Q: What chemical problem does this site on the endoribonuclease YbeY, from Alphaproteobacteria, pose?

A: It mixes exposed aromatic and aliphatic side chains with charges and open backbone, so a binder must cover greasy patches without stranding polar groups. All structures and binding outcomes here are computed predictions, not laboratory measurements.

Q: The target is: MDDDQVCSITGGDARVVIDLALADPAWLEDIPDAASTVERACLAALDKACRGPGLAVSLVLSDDDRVRRLNREWRTIDNATNVLSFPAIECRAGELPVPQPGLPADTAIELGDVVLARETVLREARDGAIPDEHHLSHLVVHGCLHLLGYDHEDEVGAETMEALERRVLDGLGIPDPYA

The starting minibinder is: MTEQERRQRAFQQLKAVLKQAEKEGNDENLEASMAEVFSAQGITDDEAQEELIFLSYDEYEEWRELRQV

Predicted complex (target, then binder):
């Protein structure tokens, strides 16, 4: 299955809305296709993991310094230094998300933010001899699944999340990162 | 759920409220929408609410400047 494009309908509503913020412009110098790369990875993850409702996600192409500050301030559950996820809603893996309070019921469900640390992502890709775009895509998929309630806190959860990550990445033509 | 997790979730939900108000071009219900967020997340302290509102506006304005359209 070749699913490498964001699907939207002109004049209609796309099921998944991706808000991309370029907090560190150096991303585009390092990975010219960074914007399309993260959007495709996010769409592929949400399409595989959560069918049905309208969803919104914010992707932030950021840097190590900003990620470090956010990690200190919020102490997120997934305190990795390469990608942070900030869920806006409580969601259990495999269940449909519930709309947040204070918004109309027909509003796309804002899942939250996925924030990437440029310097660390690039260093990890280079150290592991992994194409930059492949590592970036994996981290975006990982972050999106966290927004949907998947985690690595126990062995069953970790196996479930990793299996789903591999399925999403396979659909993007990206080799298994856990091989 | 810890108090920090409720605070973080409230922060994200306030940002979503601000984004929706901008999309609709209408901030008439903004205060009521934010009150619903605080009630749902159990944030009753006035100073905590004011801090989260200030932080969400600050982050929302930065997001608007950085957003790719």
């Amino acid at each position: 299955m070749d699913d490498d494009q964001v699907c939207s309908i002109t004049g209609g509503d796309a099921r998944v809305v991706i808000d991309l913020a370029l907090a560190d412009p150096a991303w585009l110098e390092d990975i010219p296709d960074a914007a399309s790369t993260v959007e495709r990875a996010c769409l592929a993850a949400l399409d595989k993991a959560c069918r049905g409702p309208g969803l919104a996600v914010s992707l932030v192409l950021s840097d190590d310094d900003r990620v470090r500050r956010l990690n200190r301030e919020w102490r997120t559950i997934d305190n990795a230094t390469n990608v942070l996820s900030f869920p806006a809603i409580e969601c259990r893996a495999g269940e449909l998300p519930v709309p947040q309070p204070g918004l109309p019921a027909d509003t796309a469900i804002e899942l939250g933010d996925v924030v990437l640390a440029r310097e660390t992502v690039l260093r990890e890709a280079r150290d592991g001899a992994i194409p930059d775009e492949h590592h970036l895509s994996h981290l975006v998929v990982h972050g999106c699944l966290h927004l949907l309630g998947y985690d690595h806190e126990d062995e069953v959860g970790a196996e479930t999340m990793e299996a789903l990550e591999r399925r999403v990445l396979d659909g993007l033509g990206i080799p298994d990162p856990y091989a | 759920m810890t108090e920090q997790e409720r605070r973080q979730r409230a922060f994200q939900q306030l940002k979503a409220v601000l984004k929706q108000a901008e999309k609709e071009g209408n901030d008439e219900n903004l205060e009521a929408s934010m009150a619903e967020v605080f009630s749902a997340q159990g944030i009753t302290d006035d100073e905590a609410q004011e801090e989260l509102i200030f932080l969400s506006y600050d982050e929302y304005e930065e997001w608007r400047e950085l957003r790719q359209v």

Each trial mutates the working design, the best so far. In the first, binder Leu66 to His changes a residue that touches target Ala23 and hydrogen-bonds to target Leu22, backbone to backbone. Is predicted binding worse?

A: No, it is equivalent, so Leu66 stays. Histidine keeps both contacts and also rests against Leu22. A main-chain bond probably cares little about this side-chain swap.

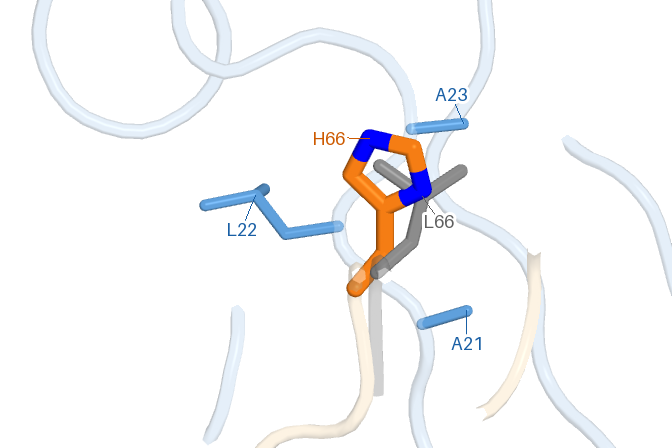
Binder Leu66 to His near target Ala21, Leu22 and Ala23, with the old side chain gray, the new one orange and target residues blue. In every panel, a dashed line is a polar contact in that particular model; some don't hold up in repeat predictions, and the text doesn't count them.

Q: Assume Gln4 to Glu and Gln8 to Met. Both glutamines touch target Trp74; Gln4 bonds to its backbone, while Gln8 also meets target Phe86 and bonds to the backbone of Pro87. Is binding predicted to drop?

A: Yes, so neither is kept. Glu4 loses steady contact, and Met8 lies against Trp74, Phe86 and Pro87 without the hydrogen bond. Neither can donate a side-chain hydrogen bond as glutamine does, so either loss could matter.

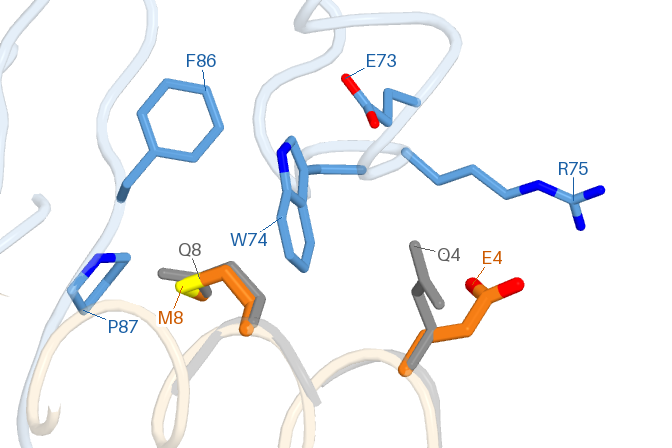
Gln4 to Glu and Gln8 to Met near target Trp74, Phe86 and Pro87.

Q: Estimate the effect of Gln13 to Val with Glu36 to Phe. Gln13 hydrogen-bonds to target Ala88 and Gln100 and touches Pro101; Glu36 bonds to the backbone of target Gly102.

A: It likely impairs binding severely, and both are discarded. No reliable bound arrangement emerges. Nonpolar replacements may leave the target's loop backbone unsatisfied, but the blame cannot be divided.

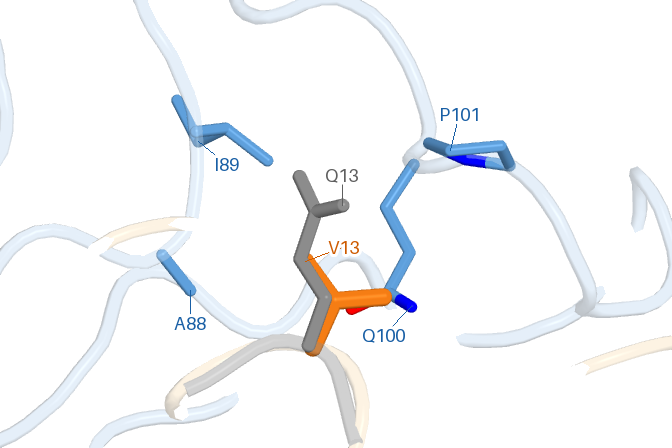
Gln13 to Val, overlaid on the working design's pose, near target Ala88, Gln100 and Pro101.

Q: How is binding affected by Glu5 to Arg and Ala40 to Pro? The originals touch target Ile77 and Pro101, respectively.

A: Very negatively in the prediction, which cannot place the binder with confidence, so both are dropped. Proline may distort the binder's second helix, though the charge reversal could also contribute.

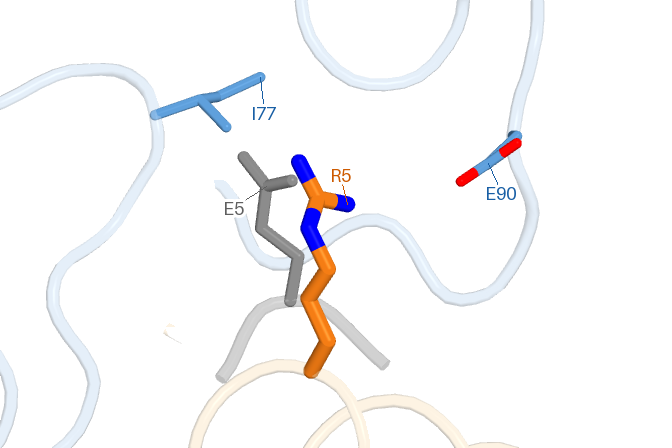
Glu5 to Arg near target Ile77 and Glu90.

Q: Binder Phe11 leans on target Trp74. Is Phe11 to Trp predicted to bind worse?

A: No, better, and it joins the working design. Trp11 reaches target Phe86 as well as Trp74, and binder Leu52 now meets Trp74. The larger ring probably covers this aromatic patch more fully.

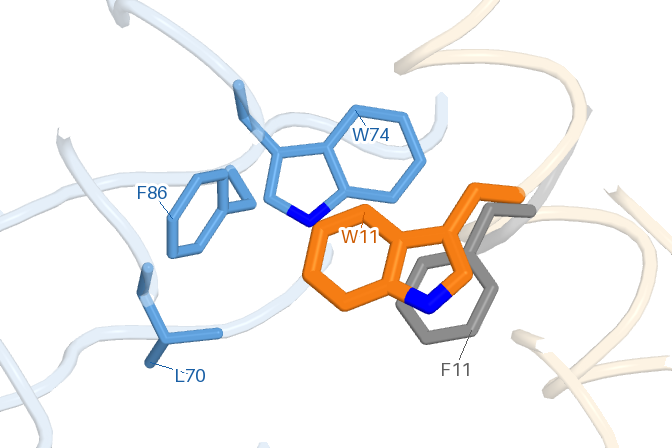
Phe11 to Trp near target Leu70, Trp74 and Phe86.

Q: Assume Glu36 to Gln and Gln68 to Ile. Glu36 bonds to target Gly102; Gln68 touches target Leu20 and Leu22 and pairs backbones with Leu20. Does predicted binding drop?

A: No, it rises, and both carry forward. Gln36 touches Gly102 without the hydrogen bond here, while Ile68 keeps the existing contacts. Isoleucine plausibly suits the leucines better, but neither mutation is tested alone.

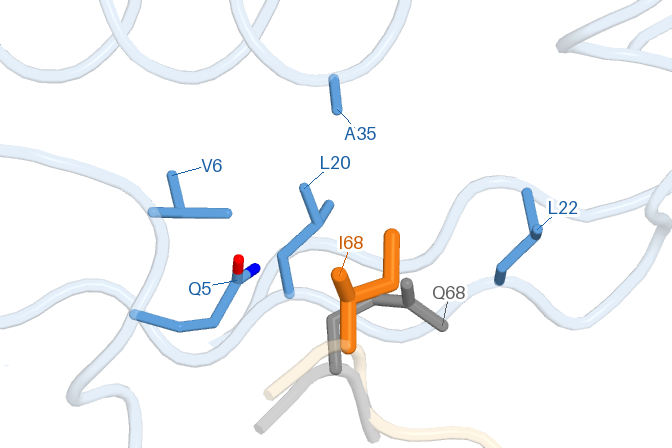
Gln68 to Ile near target Leu20, Leu22 and Ala35.

Q: Binder Trp11 now touches target Leu70, Trp74 and Phe86. Does Trp11 to Phe improve, impair or maintain binding?

A: It likely impairs it, so tryptophan stays. Phenylalanine reaches only Trp74. Binder Leu52 also leaves Trp74, and binder Arg7 loses its salt bridge to target Glu73. This supports the idea that ring size matters here.

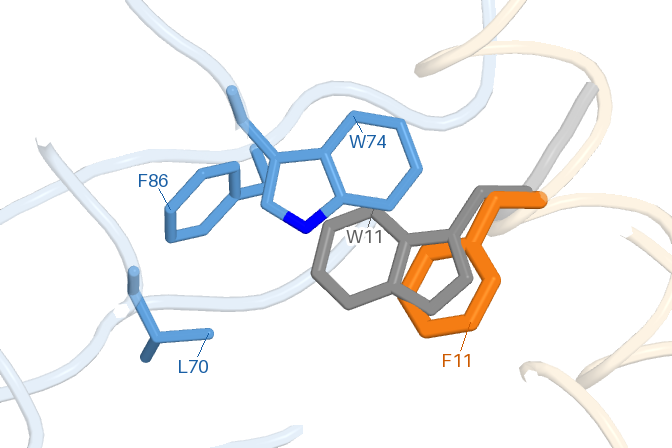
Trp11 to Phe near target Leu70, Trp74 and Phe86.

Q: What about Gln8 to Asn with Gln13 to Asn? Gln8 contacts target Trp74, Phe86 and Pro87, and Gln13 bonds to target Ala88 and Gln100.

A: Predicted binding falls sharply, and both glutamines stay. Asn8 holds only the Pro87 bond, and Asn13 merely grazes Gln100. The binder shifts, gaining some contacts elsewhere but pulling its Arg9 off target Pro87 and Ala88. The shorter amides probably lack the reach, at one position or both.

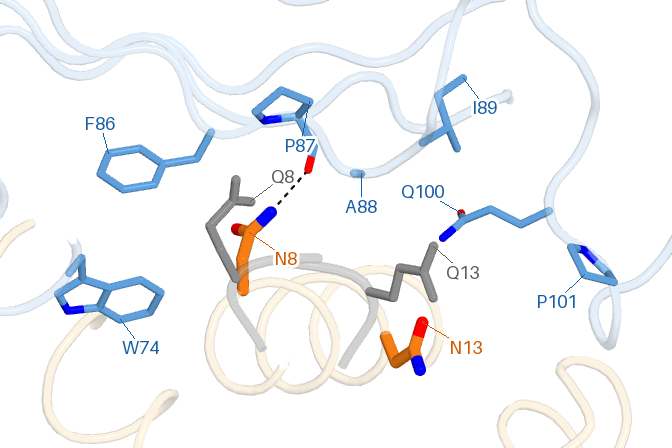
Gln8 to Asn and Gln13 to Asn near target Trp74, Phe86, Pro87, Ala88 and Gln100.

Q: Take Glu62 to Phe with Leu66 to His. Binder Glu62 forms a salt bridge with target Arg66, and binder Leu66 contacts target Leu22 and Ala23. Is predicted binding worse?

A: No, it is better, and both are adopted. Phe62 lies against target Ala23 and Arg66, His66 keeps leucine's contacts, and binder Leu52 leaves target Trp74. Since His66 alone is neutral in the starting design, Phe62 is the likelier cause, perhaps because covering alanine and arginine's hydrocarbon stem outweighs an exposed salt bridge.

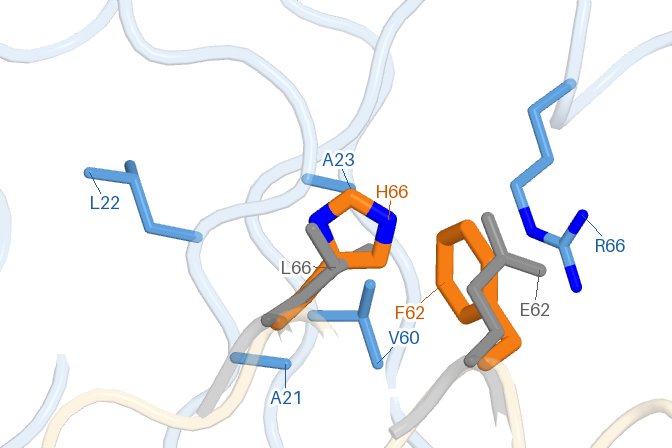
Glu62 to Phe and Leu66 to His near target Leu22, Ala23 and Arg66.

Q: Assume Leu55 to Lys, where leucine touches target Trp74. Is binding predicted to drop?

A: No, it stays level, and leucine remains. Lysine still touches Trp74 and adds a salt bridge to target Glu73, while binder Leu52 returns to Trp74. The cost of shedding water may cancel the bridge's benefit.

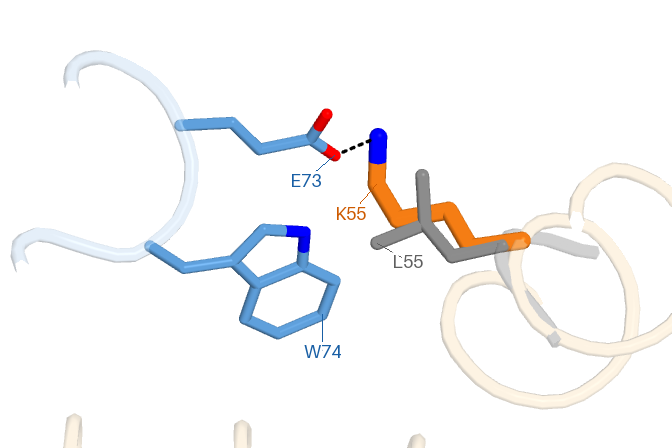
Leu55 to Lys near target Glu73 and Trp74.

Q: Estimate the effect of Gln20 to Tyr with Thr44 to Glu. Gln20 touches target Leu103 and Pro104; Thr44 has no lasting contact.

A: It likely maintains binding, and neither is kept. Tyr20 additionally reaches target Thr107, binder Gln13 and Val17 pick up target Pro101 and Leu103, and Glu44 stays clear. The contacts don't explain why nothing is gained.

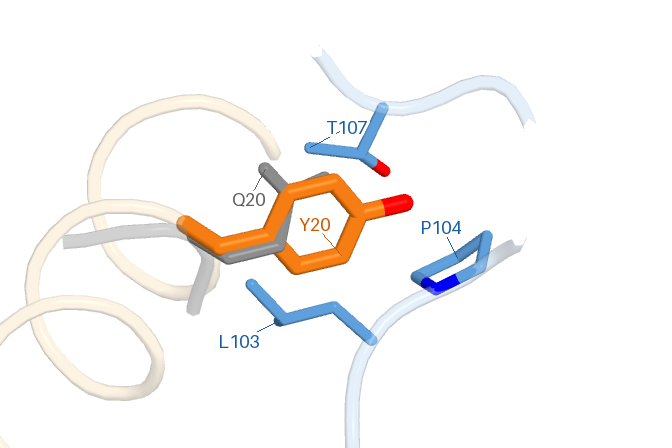
Gln20 to Tyr near target Leu103, Pro104 and Thr107.

Q: How is binding affected by Gln8 to Met with Lys19 to Arg? Gln8 contacts target Trp74, Phe86 and Pro87. Binder Lys19 forms salt bridges with target Asp19 and Glu110 and bonds to target Ser58.

A: Negatively, by prediction, so both are set aside. Met8 again trades its Pro87 bond for nonpolar contact. Arg19 keeps Asp19 and Ser58 but loses Glu110, perhaps because its broad head fits poorly between the acids.

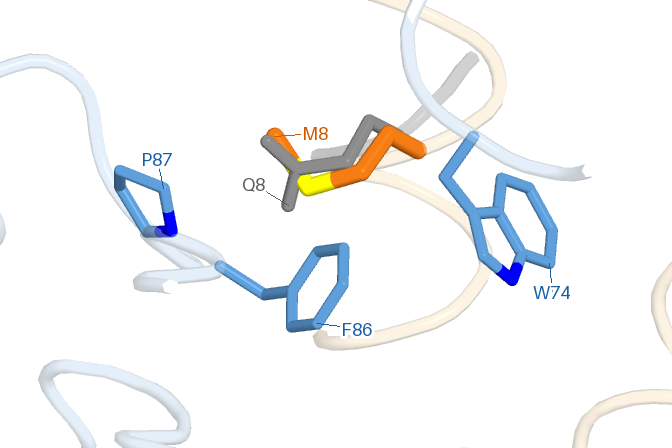
Gln8 to Met, from the trial with Lys19 to Arg, near target Trp74, Phe86 and Pro87.

Q: Is Gln8 to Met alone, replacing those same contacts, predicted to bind worse?

A: No, it is equivalent, and Gln8 stays. Methionine covers target Trp74, Phe86 and Pro87, apparently offsetting the lost bond. That points to Arg19 as the previous trial's problem and, less surely given the different background, to Glu4 in the earlier pairing.

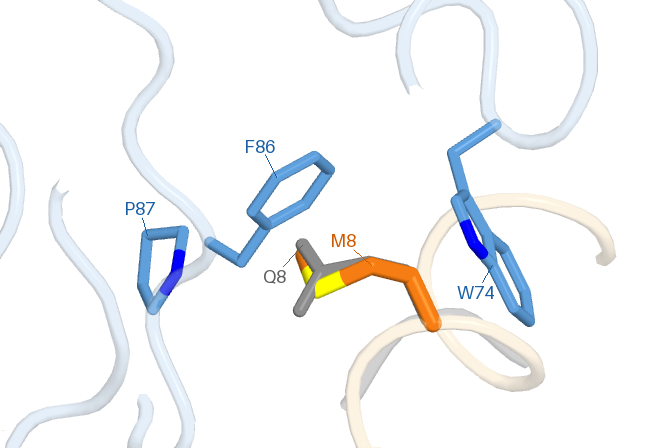
Gln8 to Met near target Trp74, Phe86 and Pro87.

Q: Assume Ser39 to Glu and Glu47 to Ala, where neither original steadily touches the target. Does predicted binding drop?

A: No, it holds level, and neither is adopted. The replacements also stay off the interface, which probably explains it.

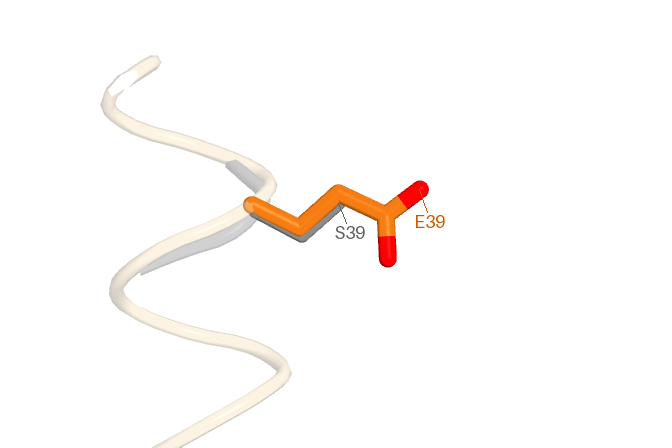
Ser39 to Glu, with no target residue close enough to draw.

Q: Binder Tyr60 also lacks steady target contact. Does Tyr60 to Phe improve, impair or maintain binding?

A: It likely maintains it, so tyrosine stays. Phenylalanine makes no lasting contact either, suggesting the hydroxyl plays no part in binding.

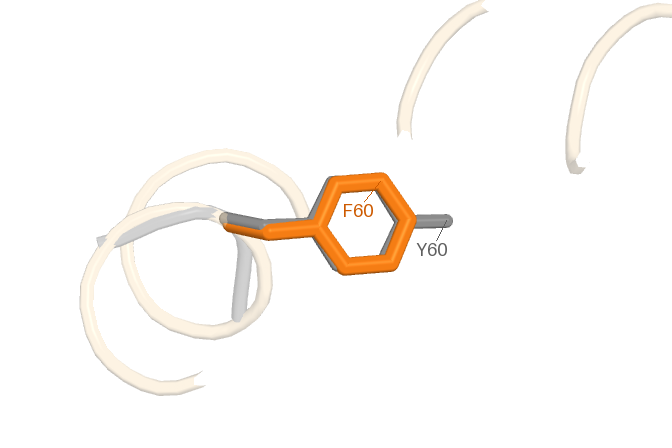
Tyr60 to Phe, with no target residue near enough to show.

Q: Which design is best overall?

A: The one carrying Phe11 to Trp, Glu36 to Gln, Glu62 to Phe, Leu66 to His and Gln68 to Ile. It is predicted to bind far better than the start, with a confidently modelled interface.

Its sequence is: MTEQERRQRAWQQLKAVLKQAEKEGNDENLEASMAQVFSAQGITDDEAQEELIFLSYDEYEFWREHRIV

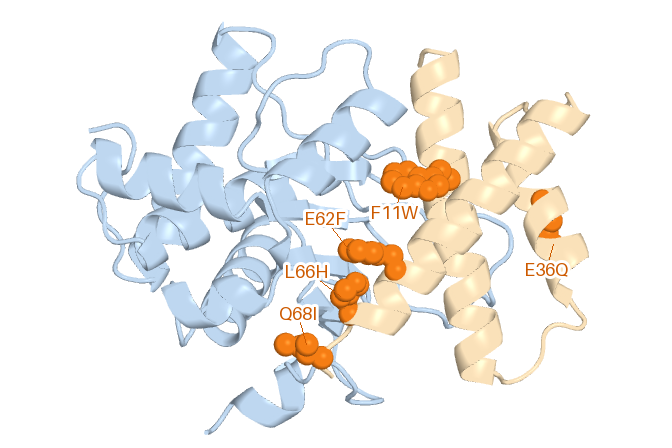
The final complex, with the target pale blue, the binder pale orange and side chains that differ from the start as orange spheres.

Q: What does this target want from a binder?

A: Most clearly, the predictions favor a large aromatic at binder position 11, covering target Leu70, Trp74 and Phe86. Beside it, position 8 accepts glutamine or methionine. They probably also favor phenylalanine at 62, against target Ala23 and Arg66, and lysine at 19, between target Asp19 and Glu110.

Binder Gln4 and Gln13 hydrogen-bond to target backbone and seem worth keeping. Binder residues 66 and 68 pair backbones with target Leu22 and Leu20, and Ile68 is favored together with Gln36, which sits at target Gly102.

The predictions argue against shrinking Trp11. With less certainty, because the evidence comes from paired mutations, they disfavor shortening Gln8 and Gln13, nonpolar residues at 13 and 36, Glu4, Arg19, and Arg5 with a proline in the second helix. Extra contacts at 20 or 55 and the changes tried away from the interface bring no predicted gain.